# Substitutions in a minibinder against a DUF1440 protein

The target is a DUF1440 domain-containing protein from a Chloroflexota bacterium.

Target sequence: MRGIRIISGSDFSFRKLFKGAAAGFAATAPMSLTMLIGWTLLPKREKYPLPPRLITEEITERVGIEDDMTEAQLVGLTIFSHFGYGALFGSIYAPLSERLPMHSSLKGGFAGLAVWVGSYLGWLPAVGILSPATRHPWRRNLLMILAHLVWGVTLGEMTRKLIAEDQE

Starting binder sequence: GKEKEKEEKKEILKKILEEALKEKEINEALAEKGIKYLAKLAKEKPGSKEYRRARVNLIMTLPKAAFFAFVAGFTQVLIEDLQ

Folding the sequences together gives this model.
């Protein structure tokens, strides 16, 4: 029961995790474009920073370093964390997606929605980093949901292509 | 066709890997800066502006190093898959 399958599963999981991380990282680029474009369409009262910057500011404030950071450092850390988050969930998505017999775009889209729900209705408000999404302006919620769908669909398609090349 | 597309992907990945390998020089420089920031933390009074700036700069070396190492390592894996 514990023999060859466990070893083979480990090897495939490692490469699969890297490929999922790369797909999630890359998918964050079109997600970010969606967020930037959508941000320009928001009403003036809703044009405060989007969640990646707000989350970074809250974390750096809690760590006690925000007042000592330059704007360039805050922007860089925001970008790193934003793309890193995408890579992290891409690495989780890749092995799990093989267990679901669904079209890759549909799987990716559901994964994007799940990440949005788990983040903005789950752990971020649970630790007090953001208010729950139920208290956010509806246009900002729509923008972020759409951005996560773009991320998720892109992730699903890229992961499918990367995994299919392994099986060739 | 598919073979041309695969060759184009390999060429793009090789360019990315080439840029990521220049990252080794960057990581060595980051390590030297990290040592200098550690020395400032030992020298300066806690709470001083110099101490606080050194702390931020030291912390920021880690995400930078991790990013470049990740790009290089993963790009090499993708190039090997195209063999």
């Amino acid at each position: 029961m514990r023999g060859i399958r466990i070893i083979s599963g480990s090897d495939f999981s490692f490469r699969k995790l890297f490929k999922g991380a790369a797909a999630g990282f890359a998918a964050t680029a079109p997600m970010s474009l969606t967020m930037l474009i959508g941000w320009t369409l928001l009403p003036k009262r809703e044009k405060y920073p989007l969640p990646p910057r707000l989350i970074t500011e809250e974390i750096t404030e809690r760590v006690g370093i925000e007042d000592d950071m330059t704007e360039a450092q805050l922007v860089g850390l925001t970008i790193f964390s934003h793309f890193g988050y995408g890579a992290l969930f891409g690495s989780i998505y890749a092995p799990l997606s093989e267990r679901l017999p669904m079209h890759s775009s549909l799987k990716g889209g559901f994964a994007g929605l799940a990440v949005w729900v788990g983040s903005y209705l789950g752990w971020l408000p649970a630790v007090g980093i953001l208010s729950p999404a139920t208290r956010h302006p509806w246009r900002r919620n729509l923008l972020m949901i759409l951005a996560h769908l773009v991320w998720g669909v892109t992730l699903g398609e890229m992961t499918r292509k990367l995994i299919a090349e392994d099986q060739e | 066709g598919k073979e041309k597309e695969k060759e184009e992907k390999k060429e793009i990945l090789k360019k990315i890997l080439e840029e990521a390998l220049k990252e080794k020089e960057i990581n060595e420089a980051l390590a030297e800066k990290g040592i200098k920031y550690l020395a400032k933390l030992a020298k300066e009074k806690p709470g001083s502006k110099e101490y606080r700036r050194a702390r931020v700069n030291l912390i920021m070396t880690l995400p930078k190093a991790a990013f470049f190492a990740f790009v290089a390592g993963f790009t090499q894996v993708l190039i090997e898959d195209l063999q």

All structures and outcomes here are computed rather than measured, so read every effect on binding as a prediction.

## 1. F70R/L78E

If the starting design, our initial baseline, acquires F70R/L78E, which way does binding move?

Downward, the prediction says. Binder F70 rests against target F18 and A21, and binder L78 grazes target L162. With both replaced by charged residues, the binder cannot be placed reliably. Charge probably suits these nonpolar neighbours poorly, though neither substitution is tested alone.

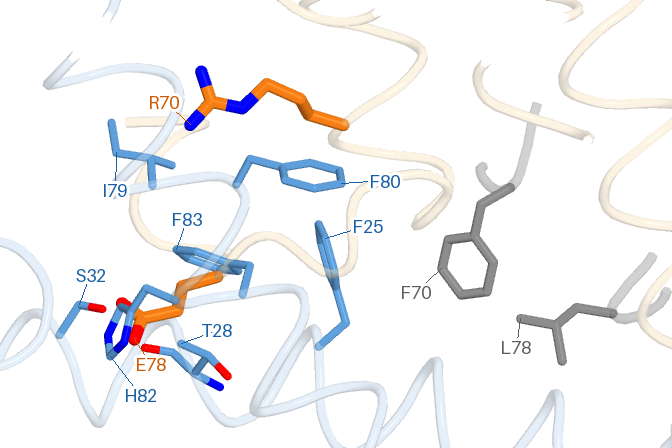
F70R/L78E laid onto the earlier design's pose, with old side chains in gray, new ones in orange and target residues, including F25, F80 and F83, in blue. In every panel, a dashed line is a polar contact in that particular model; only those that persist from model to model count as bonds in the text.

## 2. R52N

Does R52N do anything to binding at all?

Yes, it is predicted to weaken it. Binder R52 lies against target D68 and forms a salt bridge with it, whereas the variant has no dependable bound arrangement. Asparagine is shorter and uncharged, so loss of that pairing is the likely cause.

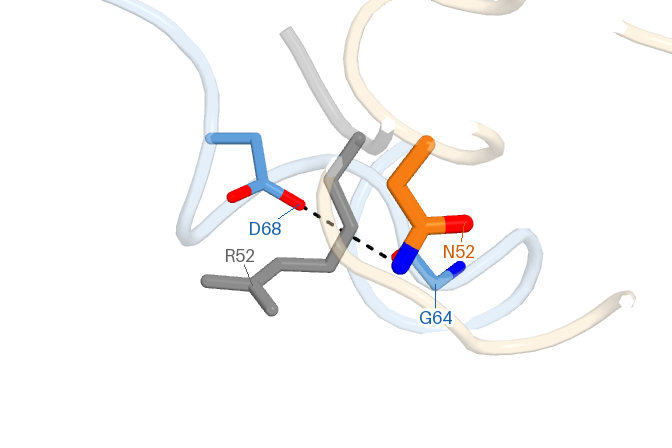
R52N beside target G64 and D68.

## 3. V56W

Does the V56W variant bind less well than the baseline?

Yes, less well, as modelled. Binder V56 nestles among target I65, D68 and M69. With tryptophan there, no convincing complex emerges, which suggests that a site fitting valine has no room for an indole ring.

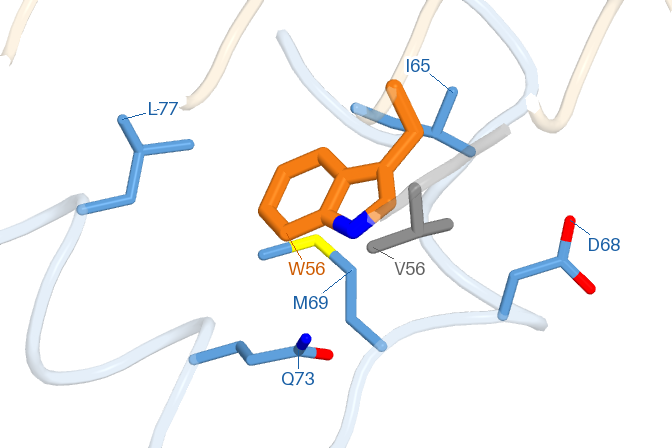
V56W with target I65, D68, M69, Q73 and L77.

## 4. K2Y

How does binding shift if the binder takes on K2Y?

It is expected to stay about the same. Position 2 lies in the binder's first helix, and neither lysine nor tyrosine makes lasting contact with the target from there. The starting design remains the baseline.

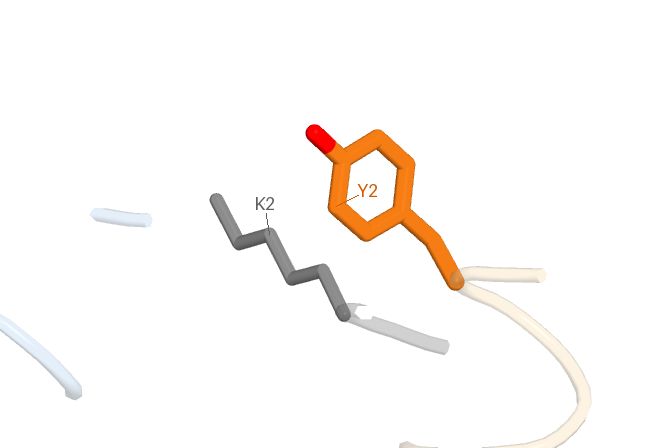
K2Y, with the old binder laid onto the new pose and no target residue near enough to draw.

## 5. F74M

With F74M, is binding tightened or loosened?

Tightened, according to the prediction. F74, in the binder's second helix, contacts target F18, K19 and A22. Methionine keeps F18 and A22 but gives up K19. A flexible nonpolar chain may settle against this stretch of target helix more easily than a rigid ring. F74M enters the baseline.

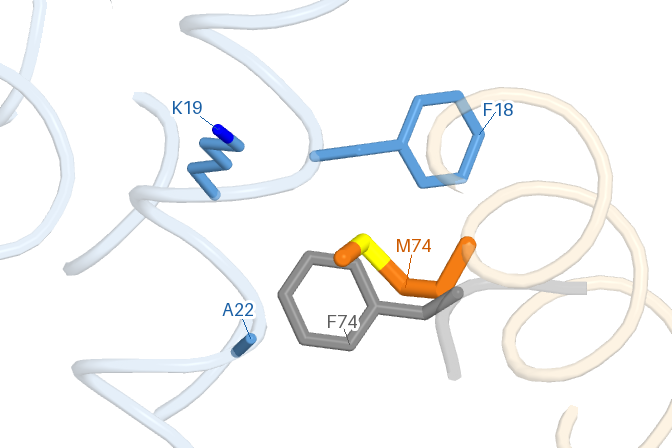
F74M against target F18, K19 and A22.

## 6. P63A/V77I

Suppose the baseline acquires P63A/V77I: in which direction does binding go?

Upward, as computed. Binder P63 touches target L77 and F80, and alanine retains only F80. Binder V77 touches target R15 and F18, and isoleucine retains only F18 in this model.

These contacts do not explain the gain. Alanine may steady the second helix by restoring the backbone hydrogen bond that proline cannot donate, and isoleucine may fit target F18 more snugly. Their contributions cannot be separated, and both are carried forward.

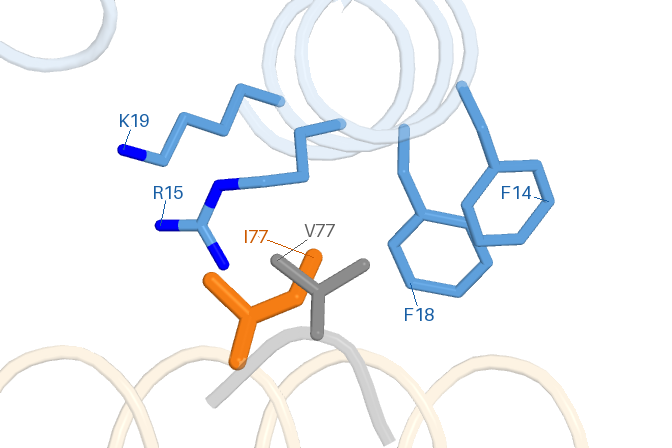
V77I with target F14, R15, F18 and K19.

## 7. R52H/M60W

Does R52H/M60W have any effect on binding?

Yes, it weakens predicted binding greatly. In the baseline, binder R52 pairs with target D68, and binder M60 lies across target Q73 and L77. The variant finds no trustworthy placement. Histidine, shorter and mostly neutral, probably sacrifices the salt bridge, in line with R52N. Tryptophan may add crowding, but its share is unknown.

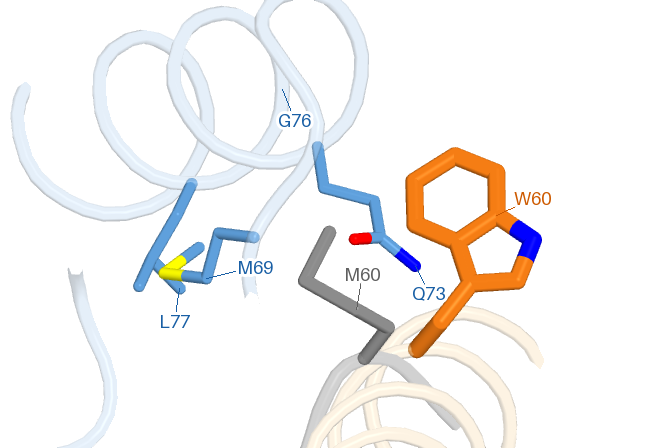
M60W laid onto the earlier design's pose, near target M69, Q73, G76 and L77.

## 8. I59P

Does the I59P variant hold the target less well than the baseline?

Yes, far less well in the prediction. Binder I59 leans on target I65, a contact that proline does not maintain. Nearby, binder R55 loses its salt bridge to target D68, and its hydrogen bond moves from the backbone of target G64 to that of V63. Proline plausibly distorts the helix, spreading the damage beyond its own position.

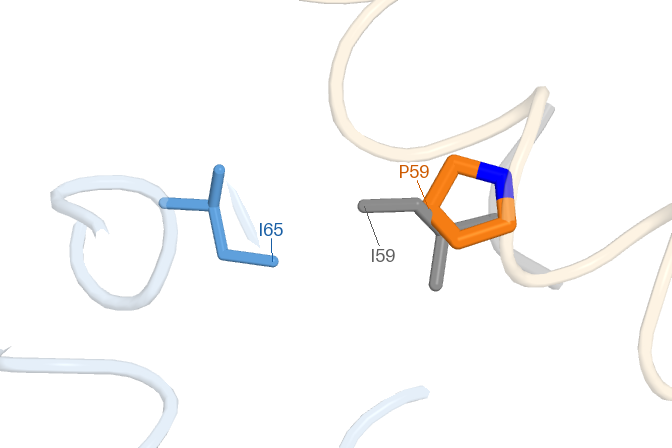
I59P beside target I65.

## 9. R55I/N57K

What happens to binding if the binder takes on R55I/N57K?

It is predicted to weaken. Binder R55 hydrogen-bonds to the target's G64 backbone, pairs with D68 and touches I65, while isoleucine preserves only the I65 contact. Binder N57 hydrogen-bonds to target Q73, while lysine finds no steady partner. Target I65 also trades its contact with binder I59 for one with binder V56. The lost polar interactions are a likely cause, though the cost cannot be assigned to either substitution.

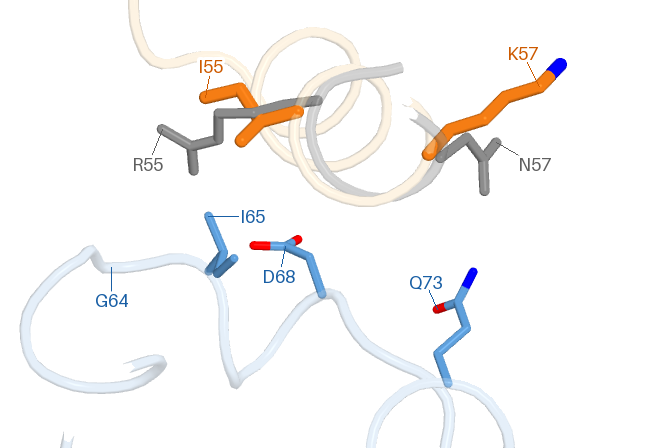
R55I/N57K with target G64, I65, D68 and Q73.

## 10. K43A/A63L

Does K43A/A63L tighten binding or loosen it?

It loosens it, going by the model. Binder position 43 has no lasting target contact before or after. At binder position 63, leucine meets target F80 as alanine does, but binder I59, A66 and F70 lose touch with target I65, F80 and A22, respectively. The larger side chain may prop the helix away from the target, although K43A could also contribute.

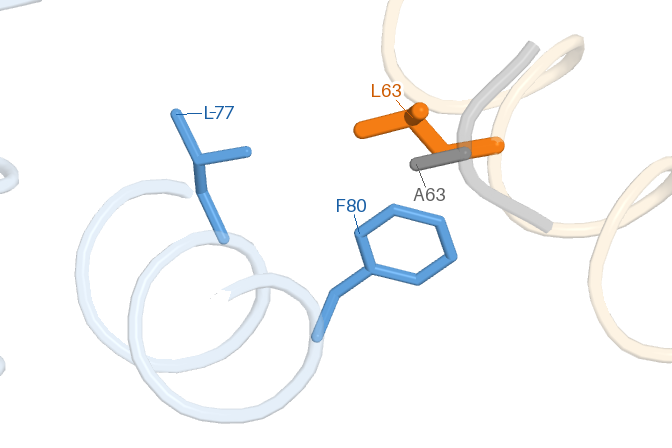
A63L next to target L77 and F80.

## 11. A66V

If the baseline picks up A66V, which way does binding move?

Probably nowhere, since the prediction stays about level. Both alanine and valine at binder position 66 contact target F80. The site appears to accept a little more nonpolar bulk without rewarding it, and the baseline keeps alanine.

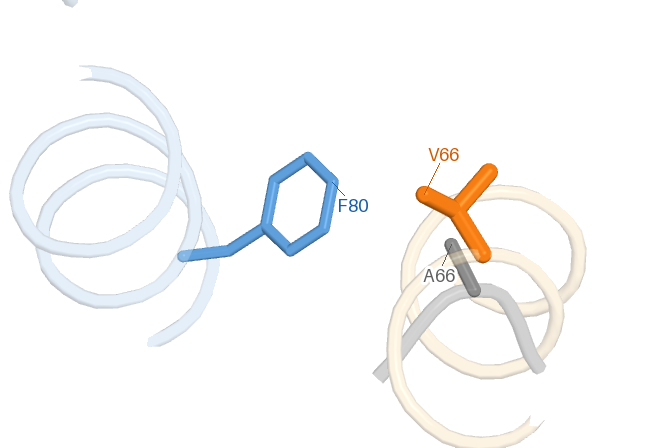
A66V beside target F80.

## 12. R52P/E80A

Does R52P/E80A alter binding at all?

Yes, computed binding falls sharply. The baseline has salt bridges from binder R52 to target D68 and from binder E80 to target R15, at opposite ends of the second helix. Neither new residue can form one, and the variant's position on the target becomes uncertain. Proline may also disturb the helix. The importance of binder E80 alone remains open.

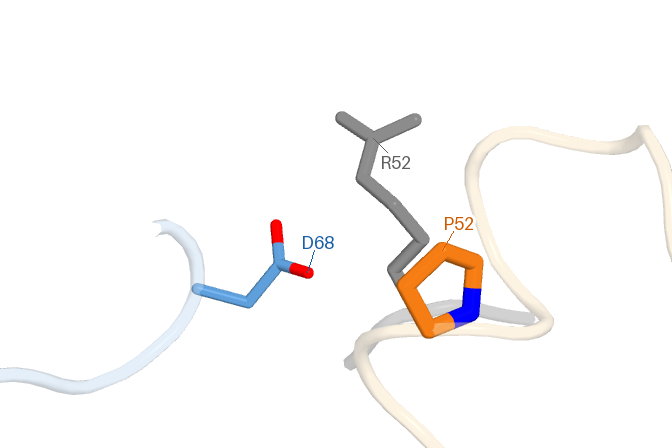
R52P beside target D68.

## 13. N57L

Is the N57L variant a weaker binder than the baseline?

Yes, it is predicted to be much weaker. The amide of binder N57 hydrogen-bonds to target Q73, whereas leucine only brushes that residue. A new contact between binder F67 and target F80 does not compensate. Leucine is similar in size but nonpolar, so the hydrogen bond seems to be what matters, consistent with its loss in R55I/N57K.

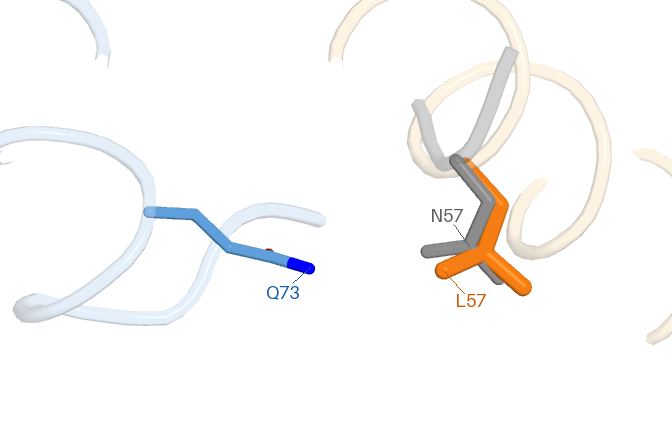
N57L next to target Q73.

## 14. R55Y/E80Y

How does binding respond when the binder takes on R55Y/E80Y?

It is expected to weaken severely. Binder R55 engages target G64, I65 and D68, and binder E80 pairs with target R15. With the tyrosines, no reliable complex is modelled. Uncharged rings cannot replace the salt bridges, which probably explains the decline, although the two effects are confounded.

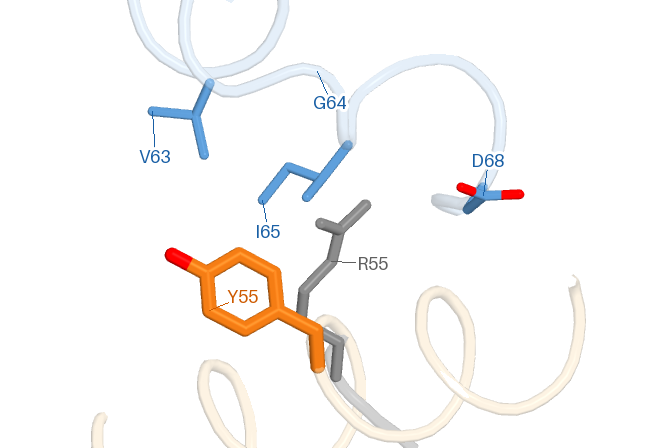
R55Y with target V63, G64, I65 and D68.

## 15. N27Y/M74I

With N27Y/M74I, does binding become tighter or looser?

Tighter, as modelled. Position 27, in the binder's first helix, makes no steady target contact with either residue. Binder I74 keeps methionine's contacts with target F18 and A22 and regains K19, while binder A66 loses contact with target F80.

Because the original F74 also reaches target K19, that contact alone is an unlikely explanation. A compact aliphatic shape may simply fit better, though an indirect contribution from N27Y cannot be excluded. Both substitutions join the baseline.

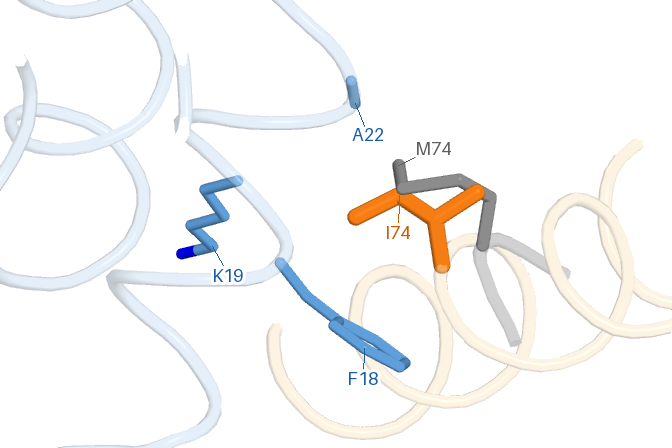
M74I against target F18, K19 and A22.

## 16. E28D/R53K

Suppose E28D/R53K is added to the baseline: where does binding go?

Steeply downward, in the prediction. Binder position 28 has no persistent target contact either way. Binder R53 only skims target D68, and lysine loses even that. Both substitutions preserve charge, and the contacts do not explain so large a drop. Aspartate's poorer helix-forming tendency is one possible factor.

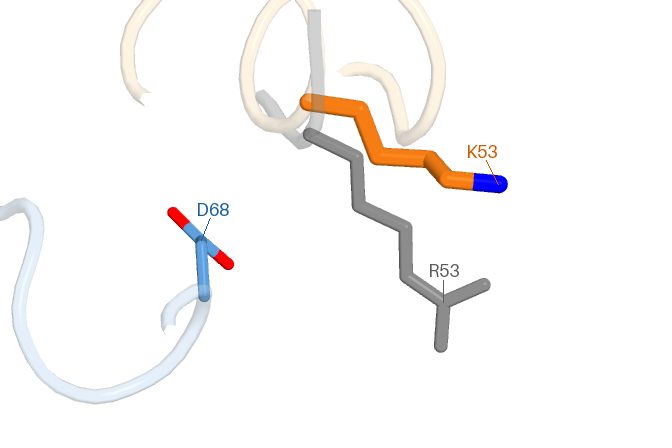
R53K near target D68.

## 17. Q83N

Does Q83N make any difference to binding?

Not really, it is computed to be about neutral. Residue 83 sits in a loop at the binder's C terminus, where neither amide holds on to the target. The baseline keeps glutamine.

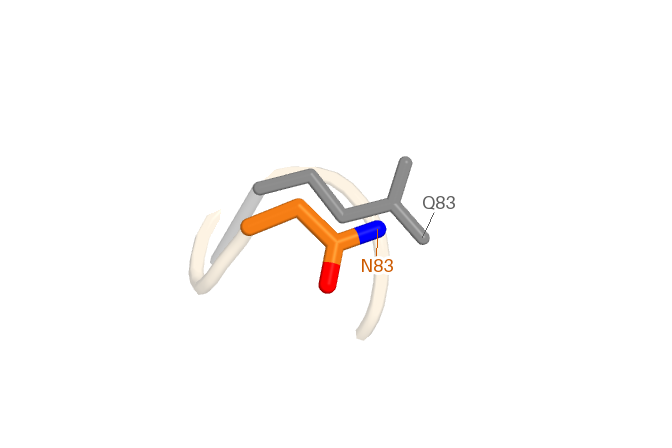
Q83N, with no target residue close enough to draw.

## 18. F67W/D81E

Does the F67W/D81E variant bind less well than the baseline?

Yes, its predicted binding is weaker. Binder F67 contacts target F25, and tryptophan extends that to I79, F80 and F83. Binder M60, A66 and F70 also gain contacts with target G76, F80 and A87, respectively.

Binder D81, however, forms salt bridges with target R15 and K19, despite lying near the negative target D166. Glutamate loses those bridges and sits against target E165, another like charge. Binder R55 also loses its hydrogen bond to target G64, and binder I74 its contact with target K19. These losses seem to outweigh the wider packing, though neither substitution is isolated.

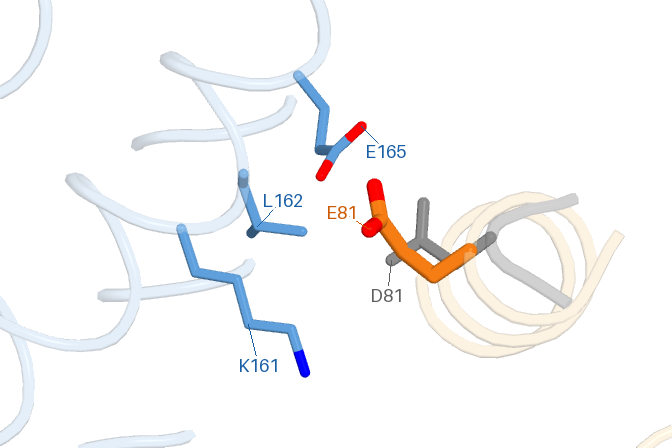
D81E, with the old binder laid onto the new pose, near target K161, L162 and E165.

## The best design and what the target wants

The best design carries N27Y/P63A/F74I/V77I and is predicted to bind far better than the starting design.

Final binder sequence: GKEKEKEEKKEILKKILEEALKEKEIYEALAEKGIKYLAKLAKEKPGSKEYRRARVNLIMTLAKAAFFAFVAGITQILIEDLQ

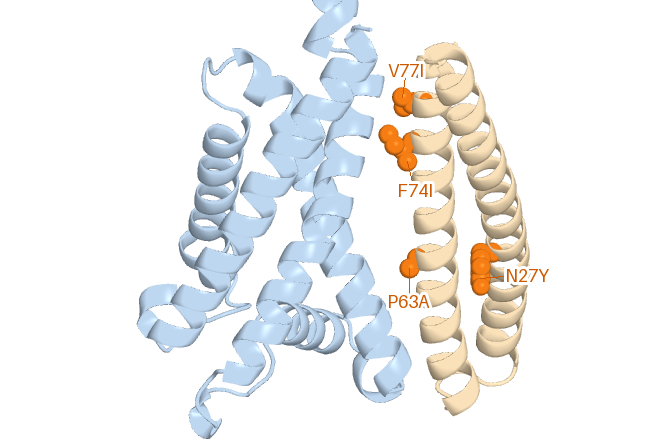
The whole final complex, with the target in pale blue, the binder in pale orange and side chains that differ from the start as orange spheres.

The predictions favor an interface carried by the binder's second helix, with polar anchors flanking a nonpolar stripe. At one end, they favor arginines at binder positions 52 and 55 for target D68, with R55 also reaching the target's G64 backbone, and asparagine at 57 for target Q73. At the other, binder E80 pairs with target R15, and binder D81 with target R15 and K19. Single substitutions support R52 and N57, while the evidence for the other anchors comes from paired changes.

Along the binder's stripe, the favored design has V56 against target D68 and M69, I59 against target I65, and M60 against target Q73 and L77. A small alanine at 63 faces target F80, and phenylalanines at 67 and 70 cover the patch around target A21 and F25. Isoleucines at 74 and 77 meet the region around target F18.

The predictions disfavor proline in this helix, large side chains at binder position 56 and probably 63, and trading polar anchors for nonpolar bulk. Paired changes also argue against adding charge at binder positions 70 and 78, and against assuming that conservative swaps at 28 and 53 are harmless.